The target is a thioredoxin family protein from Burkholderiaceae, possibly a single domain of it. The site lies mostly on two helices and the loops next to them, where several acidic side chains sit beside a small hydrophobic patch. The binder is a nanobody, numbered sequentially along its chain.

Target sequence: MRSNYLSATDETFEDIVLKSDVPVLLDFWAPWCSPCLALGRVLDVLLPDYEGKVVLVKVNSDQNPKLCEKHKVRGIPRLSLYRNGTEVELIEERTQGRLERFFDERFG

Starting nanobody: QLQLVESGGGLVQAGGSMRLSCAASGTGVIGSMGWHRQAPGKQRELVAKIGNDNTYYDDSVKGRFTISRDNTKNTVYLQMNSLKVEDTAVYYCAARLKAEPGKKYWGQGTQVTVSS

All structures here are predictions, and every effect on binding is computed from them rather than measured. Each mutant is compared with the parent, the best design up to that point.

The first mutant changes binder Pro101 to Arg, and predicted binding drops sharply. In the parent, this CDR3 proline rests against target Tyr50 and Glu51, whereas the mutant cannot be placed reliably on the target. Arginine might seem suited to a nearby glutamate, but the compact ring probably matters more, both for fit and for holding the loop's shape.

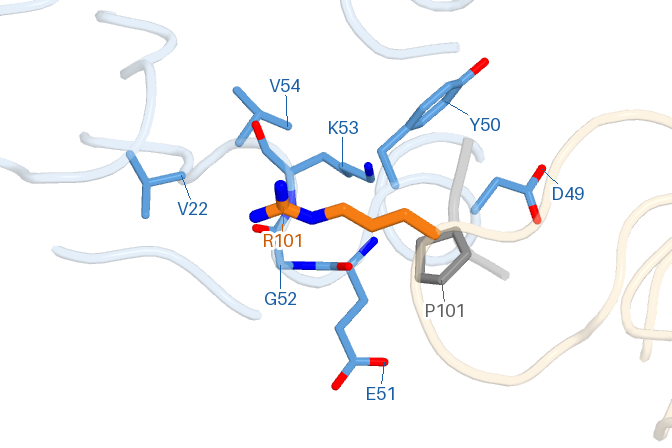
Pro101 to Arg, overlaid on the parent's pose near target Tyr50 and Glu51, with the old side chain gray, the new one orange and target residues blue. Here and below, any dashes link polar atoms that lie close in one sampled model; the text follows the consensus of the predictions, so the two can differ.

Ser32 to Met with Tyr56 to Gln likely makes a much poorer binder than the parent. Ser32 in CDR1 only grazes target Asp49, and Tyr56 in CDR2 lies against target Gln96. With both replaced there is no dependable model of the complex, and I cannot divide the blame.

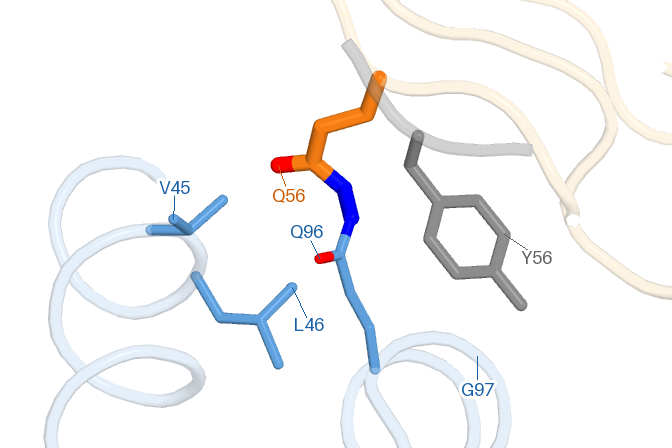
Tyr56 to Gln, beside target Val45 and Gln96.

With binder Asn52 to Glu and Asn54 to Leu, both in CDR2, predicted affinity increases. Position 52 has no steady contact before or after. Position 54 stays against target Val45, where leucine is plausibly a better partner than a polar amide, though the changes are not tested separately. Elsewhere, binder Ser32 gains a hydrogen bond to target Asp49, Pro101 reaches target Lys53, and Lys49 loses its packing against target Glu100 while keeping the salt bridge. This mutant becomes the parent.

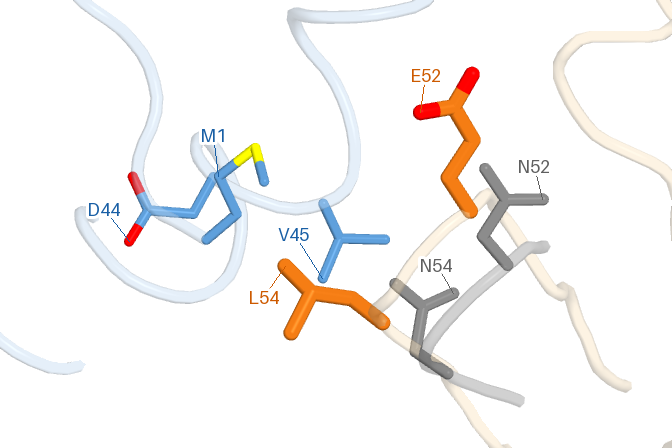
Asn52 to Glu and Asn54 to Leu, with target Met1, Asp44 and Val45.

Once Arg96 goes to Leu and Pro101 to His in CDR3, the modelled interaction is badly undermined. The parent's Arg96 forms salt bridges with target Asp49, Glu100 and Asp104 and a hydrogen bond to target Tyr50. Leucine can do none of this, the proline ring is gone too, and no convincing complex emerges.

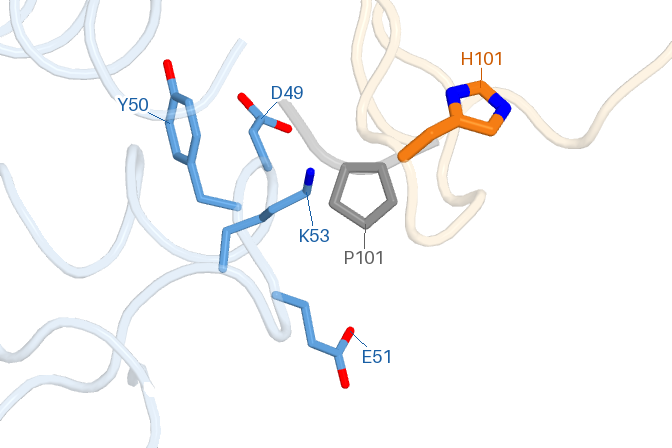
Pro101 to His, overlaid on the parent's pose near target Tyr50, Glu51 and Lys53.

For binder Gly102 to Glu, predicted binding falls steeply. This CDR3 glycine makes a backbone-to-backbone hydrogen bond with target Asp49, and the mutant finds no settled placement. So close an approach probably leaves little room for a side chain, particularly an acidic one.

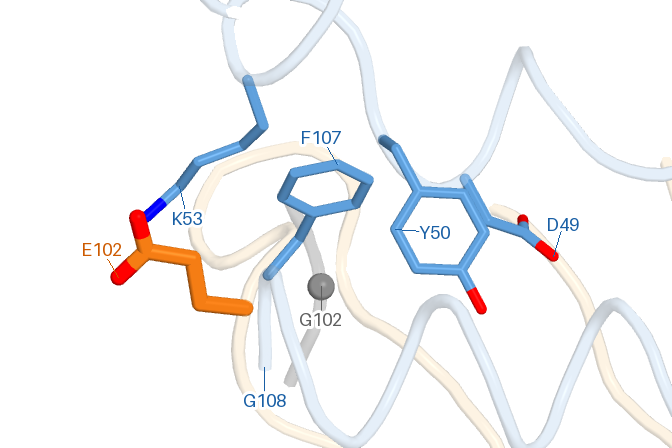
Gly102 to Glu, overlaid on the parent's pose near target Asp49, Tyr50 and Phe107.

Tyr56 to Ser with Lys104 to Arg is likely a far weaker binder than the parent. Ser56 touches target Val45 and trades packing against target Gln96 for a hydrogen bond, while Arg104 in CDR3 keeps the lysine's salt bridges to target Glu100 and Asp104. The framework even gains contacts. However, binder Arg96 loses its bridge to target Glu100, and Pro101 slips off target Glu51. The larger cation may disturb its neighbours, but the contacts do not explain so large a loss.

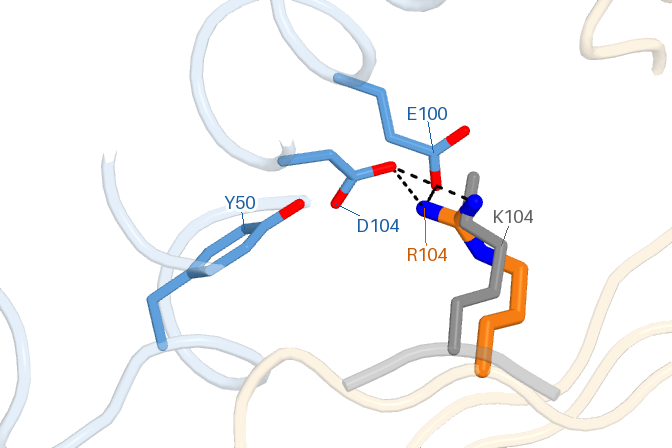
Lys104 to Arg, with target Tyr50, Glu100 and Asp104.

With binder Lys49 to Trp and Lys104 to His, computed affinity decreases greatly. In the parent, Lys49 in CDR2 pairs with target Asp49 and Glu100, and Lys104 with target Glu100 and Asp104. The mutant has no reliable pose, presumably because largely neutral rings cannot replace two positive charges among these carboxylates.

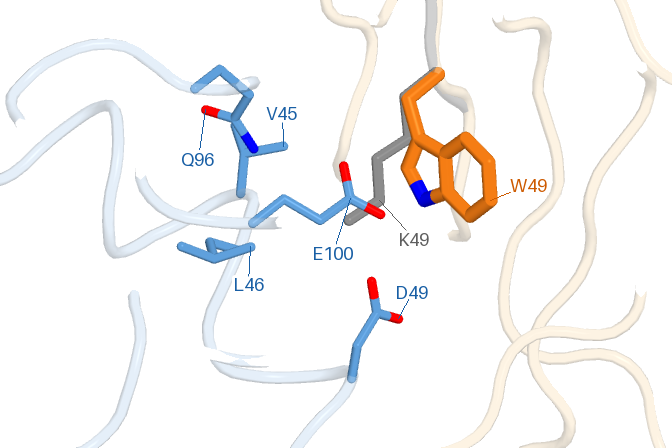
Lys49 to Trp, overlaid on the parent's pose near target Val45, Asp49 and Glu100.

Once Gly51 in CDR2 becomes Tyr, the predicted interaction is strengthened. The glycine has no steady contact, whereas the tyrosine lies against target Pro48, and binder Lys49 now also touches target Val45. Aromatic rings pack well against proline, so the gain likely comes from covering this surface. Tyr51 is carried forward.

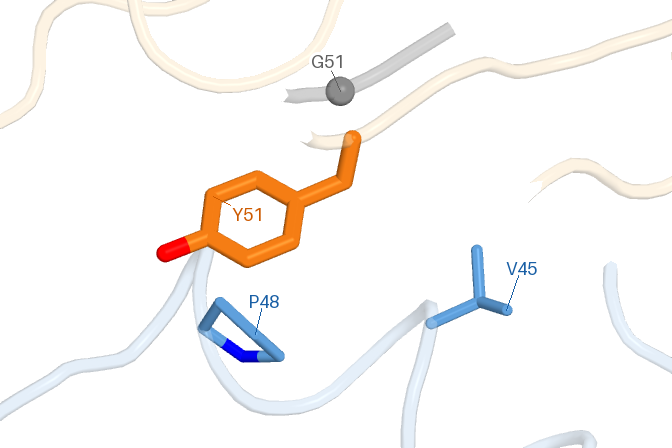
Gly51 to Tyr, with target Val45 and Pro48.

Changing binder Ser32 to Val and Leu54 to Trp sends predicted binding far down. Valine lacks the hydroxyl that bonds to target Asp49, and tryptophan may be too bulky where leucine meets target Asp44 and Val45. Either could explain why no credible complex is found.

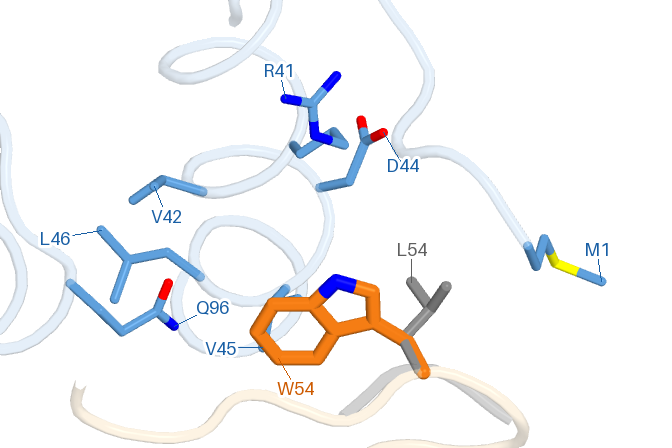
Leu54 to Trp, overlaid on the parent's pose near target Asp44 and Val45.

Gly102 to Asp likely gives a much worse binder than the parent. As with glutamate, there is no trustworthy pose in which to look for the backbone bond to target Asp49. Shortening the acid does not help, though these two mutants cannot distinguish charge repulsion from a need for glycine itself.

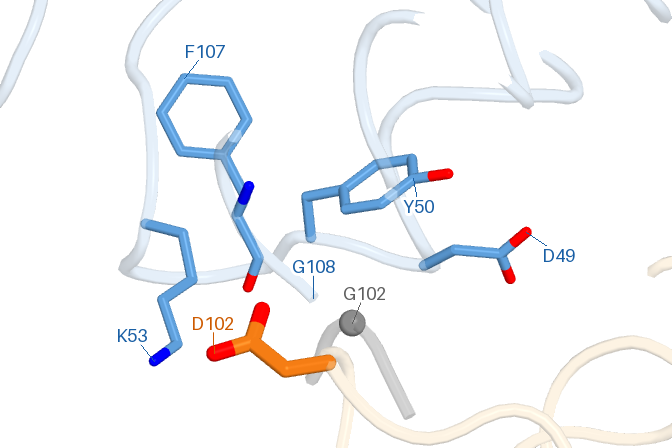
Gly102 to Asp, overlaid on the parent's pose near target Asp49, Tyr50 and Phe107.

In the mutant with binder Tyr51 to Phe and Leu54 to Thr, expected affinity is greatly reduced. Phe51 still covers target Pro48, but Thr54 only brushes target Val45, where leucine packs against both that residue and target Asp44. Binder Lys49 also loses its contact with the valine. Thinner packing seems the likely cause, although the missing tyrosine hydroxyl may contribute.

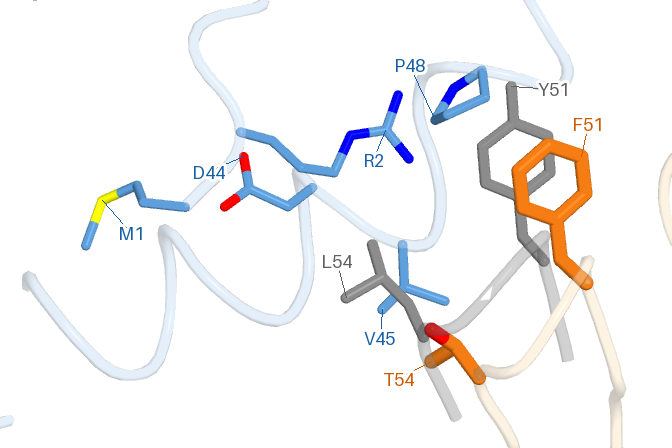
Tyr51 to Phe and Leu54 to Thr, with target Asp44, Val45 and Pro48.

Once binder Lys49 becomes Tyr, the modelled interaction is severely weakened. The lysine lies along target Val45 and bridges target Asp49 and Glu100, while the tyrosine mutant cannot be docked with confidence. This change stands alone, so the position clearly matters, probably for both its charge and its slender shape.

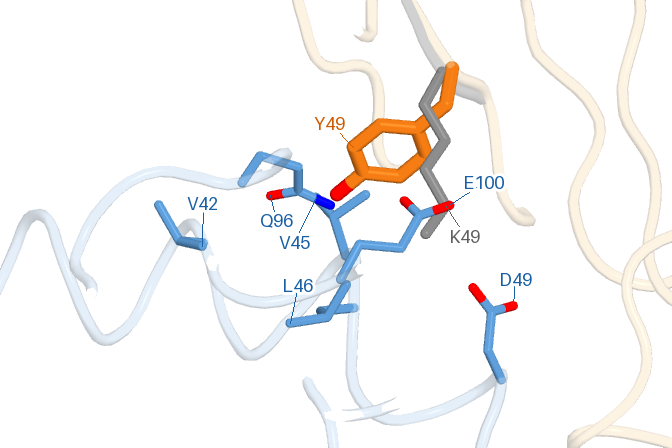
Lys49 to Tyr, overlaid on the parent's pose near target Val45, Asp49 and Glu100.

Ser32 to Thr, Leu54 to Gly and Arg96 to Tyr together likely make a far poorer binder. The nanobody sits differently: Thr32 bonds to target Glu100 instead of Asp49, Gly54 has no steady contact, and Tyr96 lies against target Val45, Gln96 and Glu100. The new contacts apparently cannot repay the loss of the arginine's salt bridges and the leucine's packing.

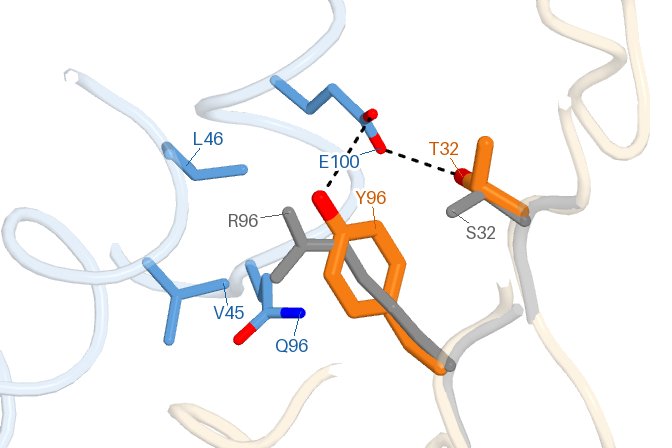
Arg96 to Tyr and Ser32 to Thr, with the parent overlaid on the mutant's pose near target Val45, Gln96 and Glu100.

With binder Ser32 to Lys and Leu54 to Gln, predicted affinity falls far below the parent's. No dependable pose remains. Lysine may be too long for the spot where serine bonds to target Asp49, despite its complementary charge, and glutamine returns a polar group to the neighbourhood of target Val45.

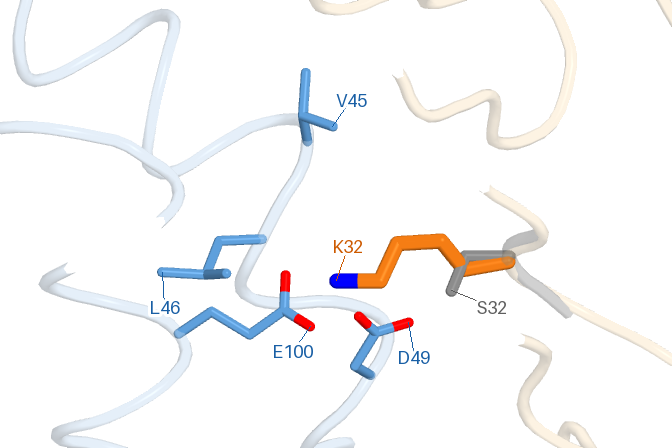
Ser32 to Lys, overlaid on the parent's pose near target Asp49 and Glu100.

Once binder Lys49 goes to Ile and Arg96 to Val, the computed interaction is heavily undermined. Both parent residues pair with target Asp49 and Glu100, and the arginine also reaches target Asp104. Branched hydrocarbons offer those acids nothing, which probably explains the lack of a well-defined complex.

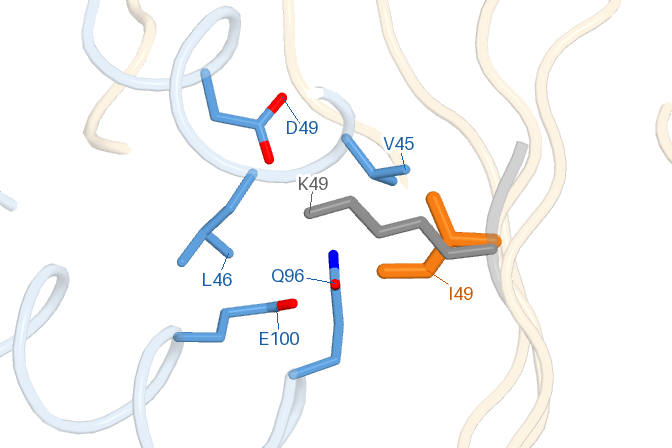
Lys49 to Ile, overlaid on the parent's pose near target Val45, Asp49 and Glu100.

For binder Val29 to Ile, Asp53 to Glu and Tyr56 to Thr, predicted binding goes up. Before and after, position 29 in CDR1 has no steady contact and position 53 in CDR2 only skims target Met1. Thr56 keeps the contact with target Gln96 and adds target Val45, which binder Leu54 gives up. Framework Leu46 and Val47 gain backbone hydrogen bonds to target Gln96, and that leucine also meets target Glu100. A smaller residue at 56 may let the framework approach, but similar contacts appear in the much weaker Ser56 and Arg104 mutant, so they cannot be the whole explanation. All three changes are kept.

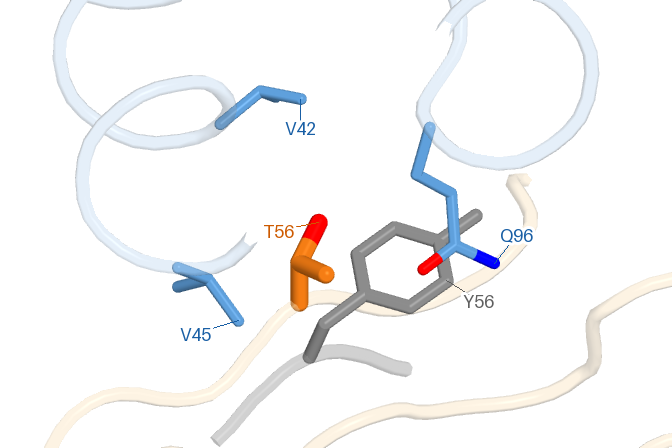
Tyr56 to Thr, with target Val42, Val45 and Gln96.

Arg96 to Leu, Gly102 to Tyr and Lys104 to Gln likely leave a much weaker binder than the parent. CDR3 loses the charges that pair with target Asp49, Glu100 and Asp104, and gains a large ring where its backbone meets the target. No reliable complex is predicted, and any of the three could be responsible.

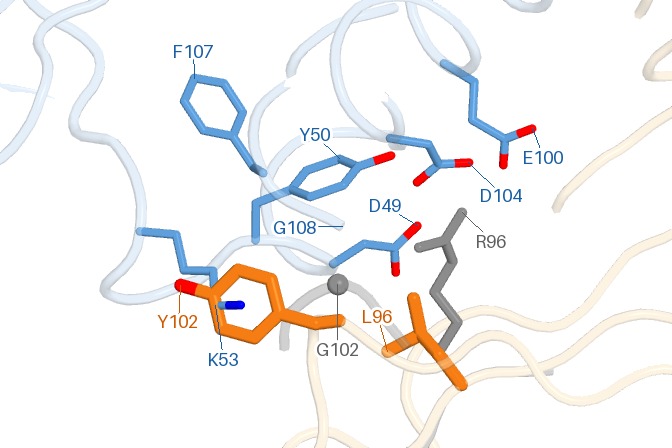
Arg96 to Leu and Gly102 to Tyr, overlaid on the parent's pose near target Asp49, Glu100 and Asp104.

The best design of the series carries Val29 to Ile, Gly51 to Tyr, Asn52 to Glu, Asp53 to Glu, Asn54 to Leu and Tyr56 to Thr. Its predicted binding is far better than the starting nanobody's, and its interface is modelled with confidence.

Final nanobody: QLQLVESGGGLVQAGGSMRLSCAASGTGIIGSMGWHRQAPGKQRELVAKIYEELTTYDDSVKGRFTISRDNTKNTVYLQMNSLKVEDTAVYYCAARLKAEPGKKYWGQGTQVTVSS

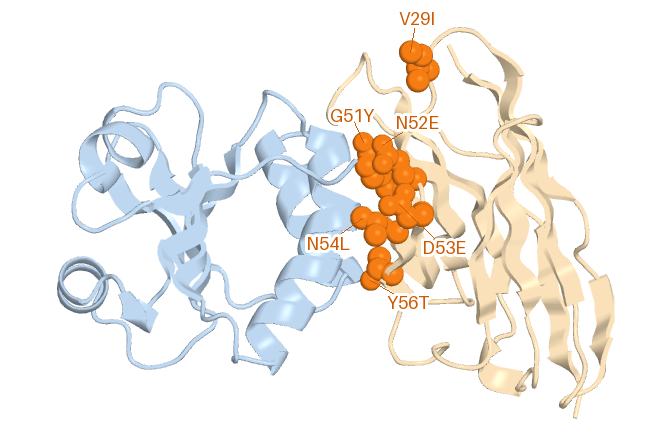
The whole final complex, with the target pale blue, the binder pale orange and side chains that differ from the start as orange spheres.

Against this target, the predictions favor long, positively charged side chains facing its Asp49, Glu100 and Asp104, supplied here by binder Lys49, Arg96 and Lys104. Only Lys49 is tested alone, but every mutant that alters this group fares much worse. They also favor keeping the CDR3 turn, with Pro101 against target Tyr50, Glu51 and Lys53, and Gly102 bonded to the backbone of target Asp49.

Beside this charged centre, the preferred binder has an aromatic ring at 51 over target Pro48, a medium-sized hydrophobic residue at 54 by target Asp44, threonine at 56 against target Val45 and Gln96, and a small serine at 32 bonding to target Asp49. The last three preferences rest on combined changes. The framework adds backbone hydrogen bonds to target Gln96 and Arg101. The predictions argue against neutralizing the basic cluster, putting acids at binder position 102, or assuming that extra positive charge will help simply because the site is acidic.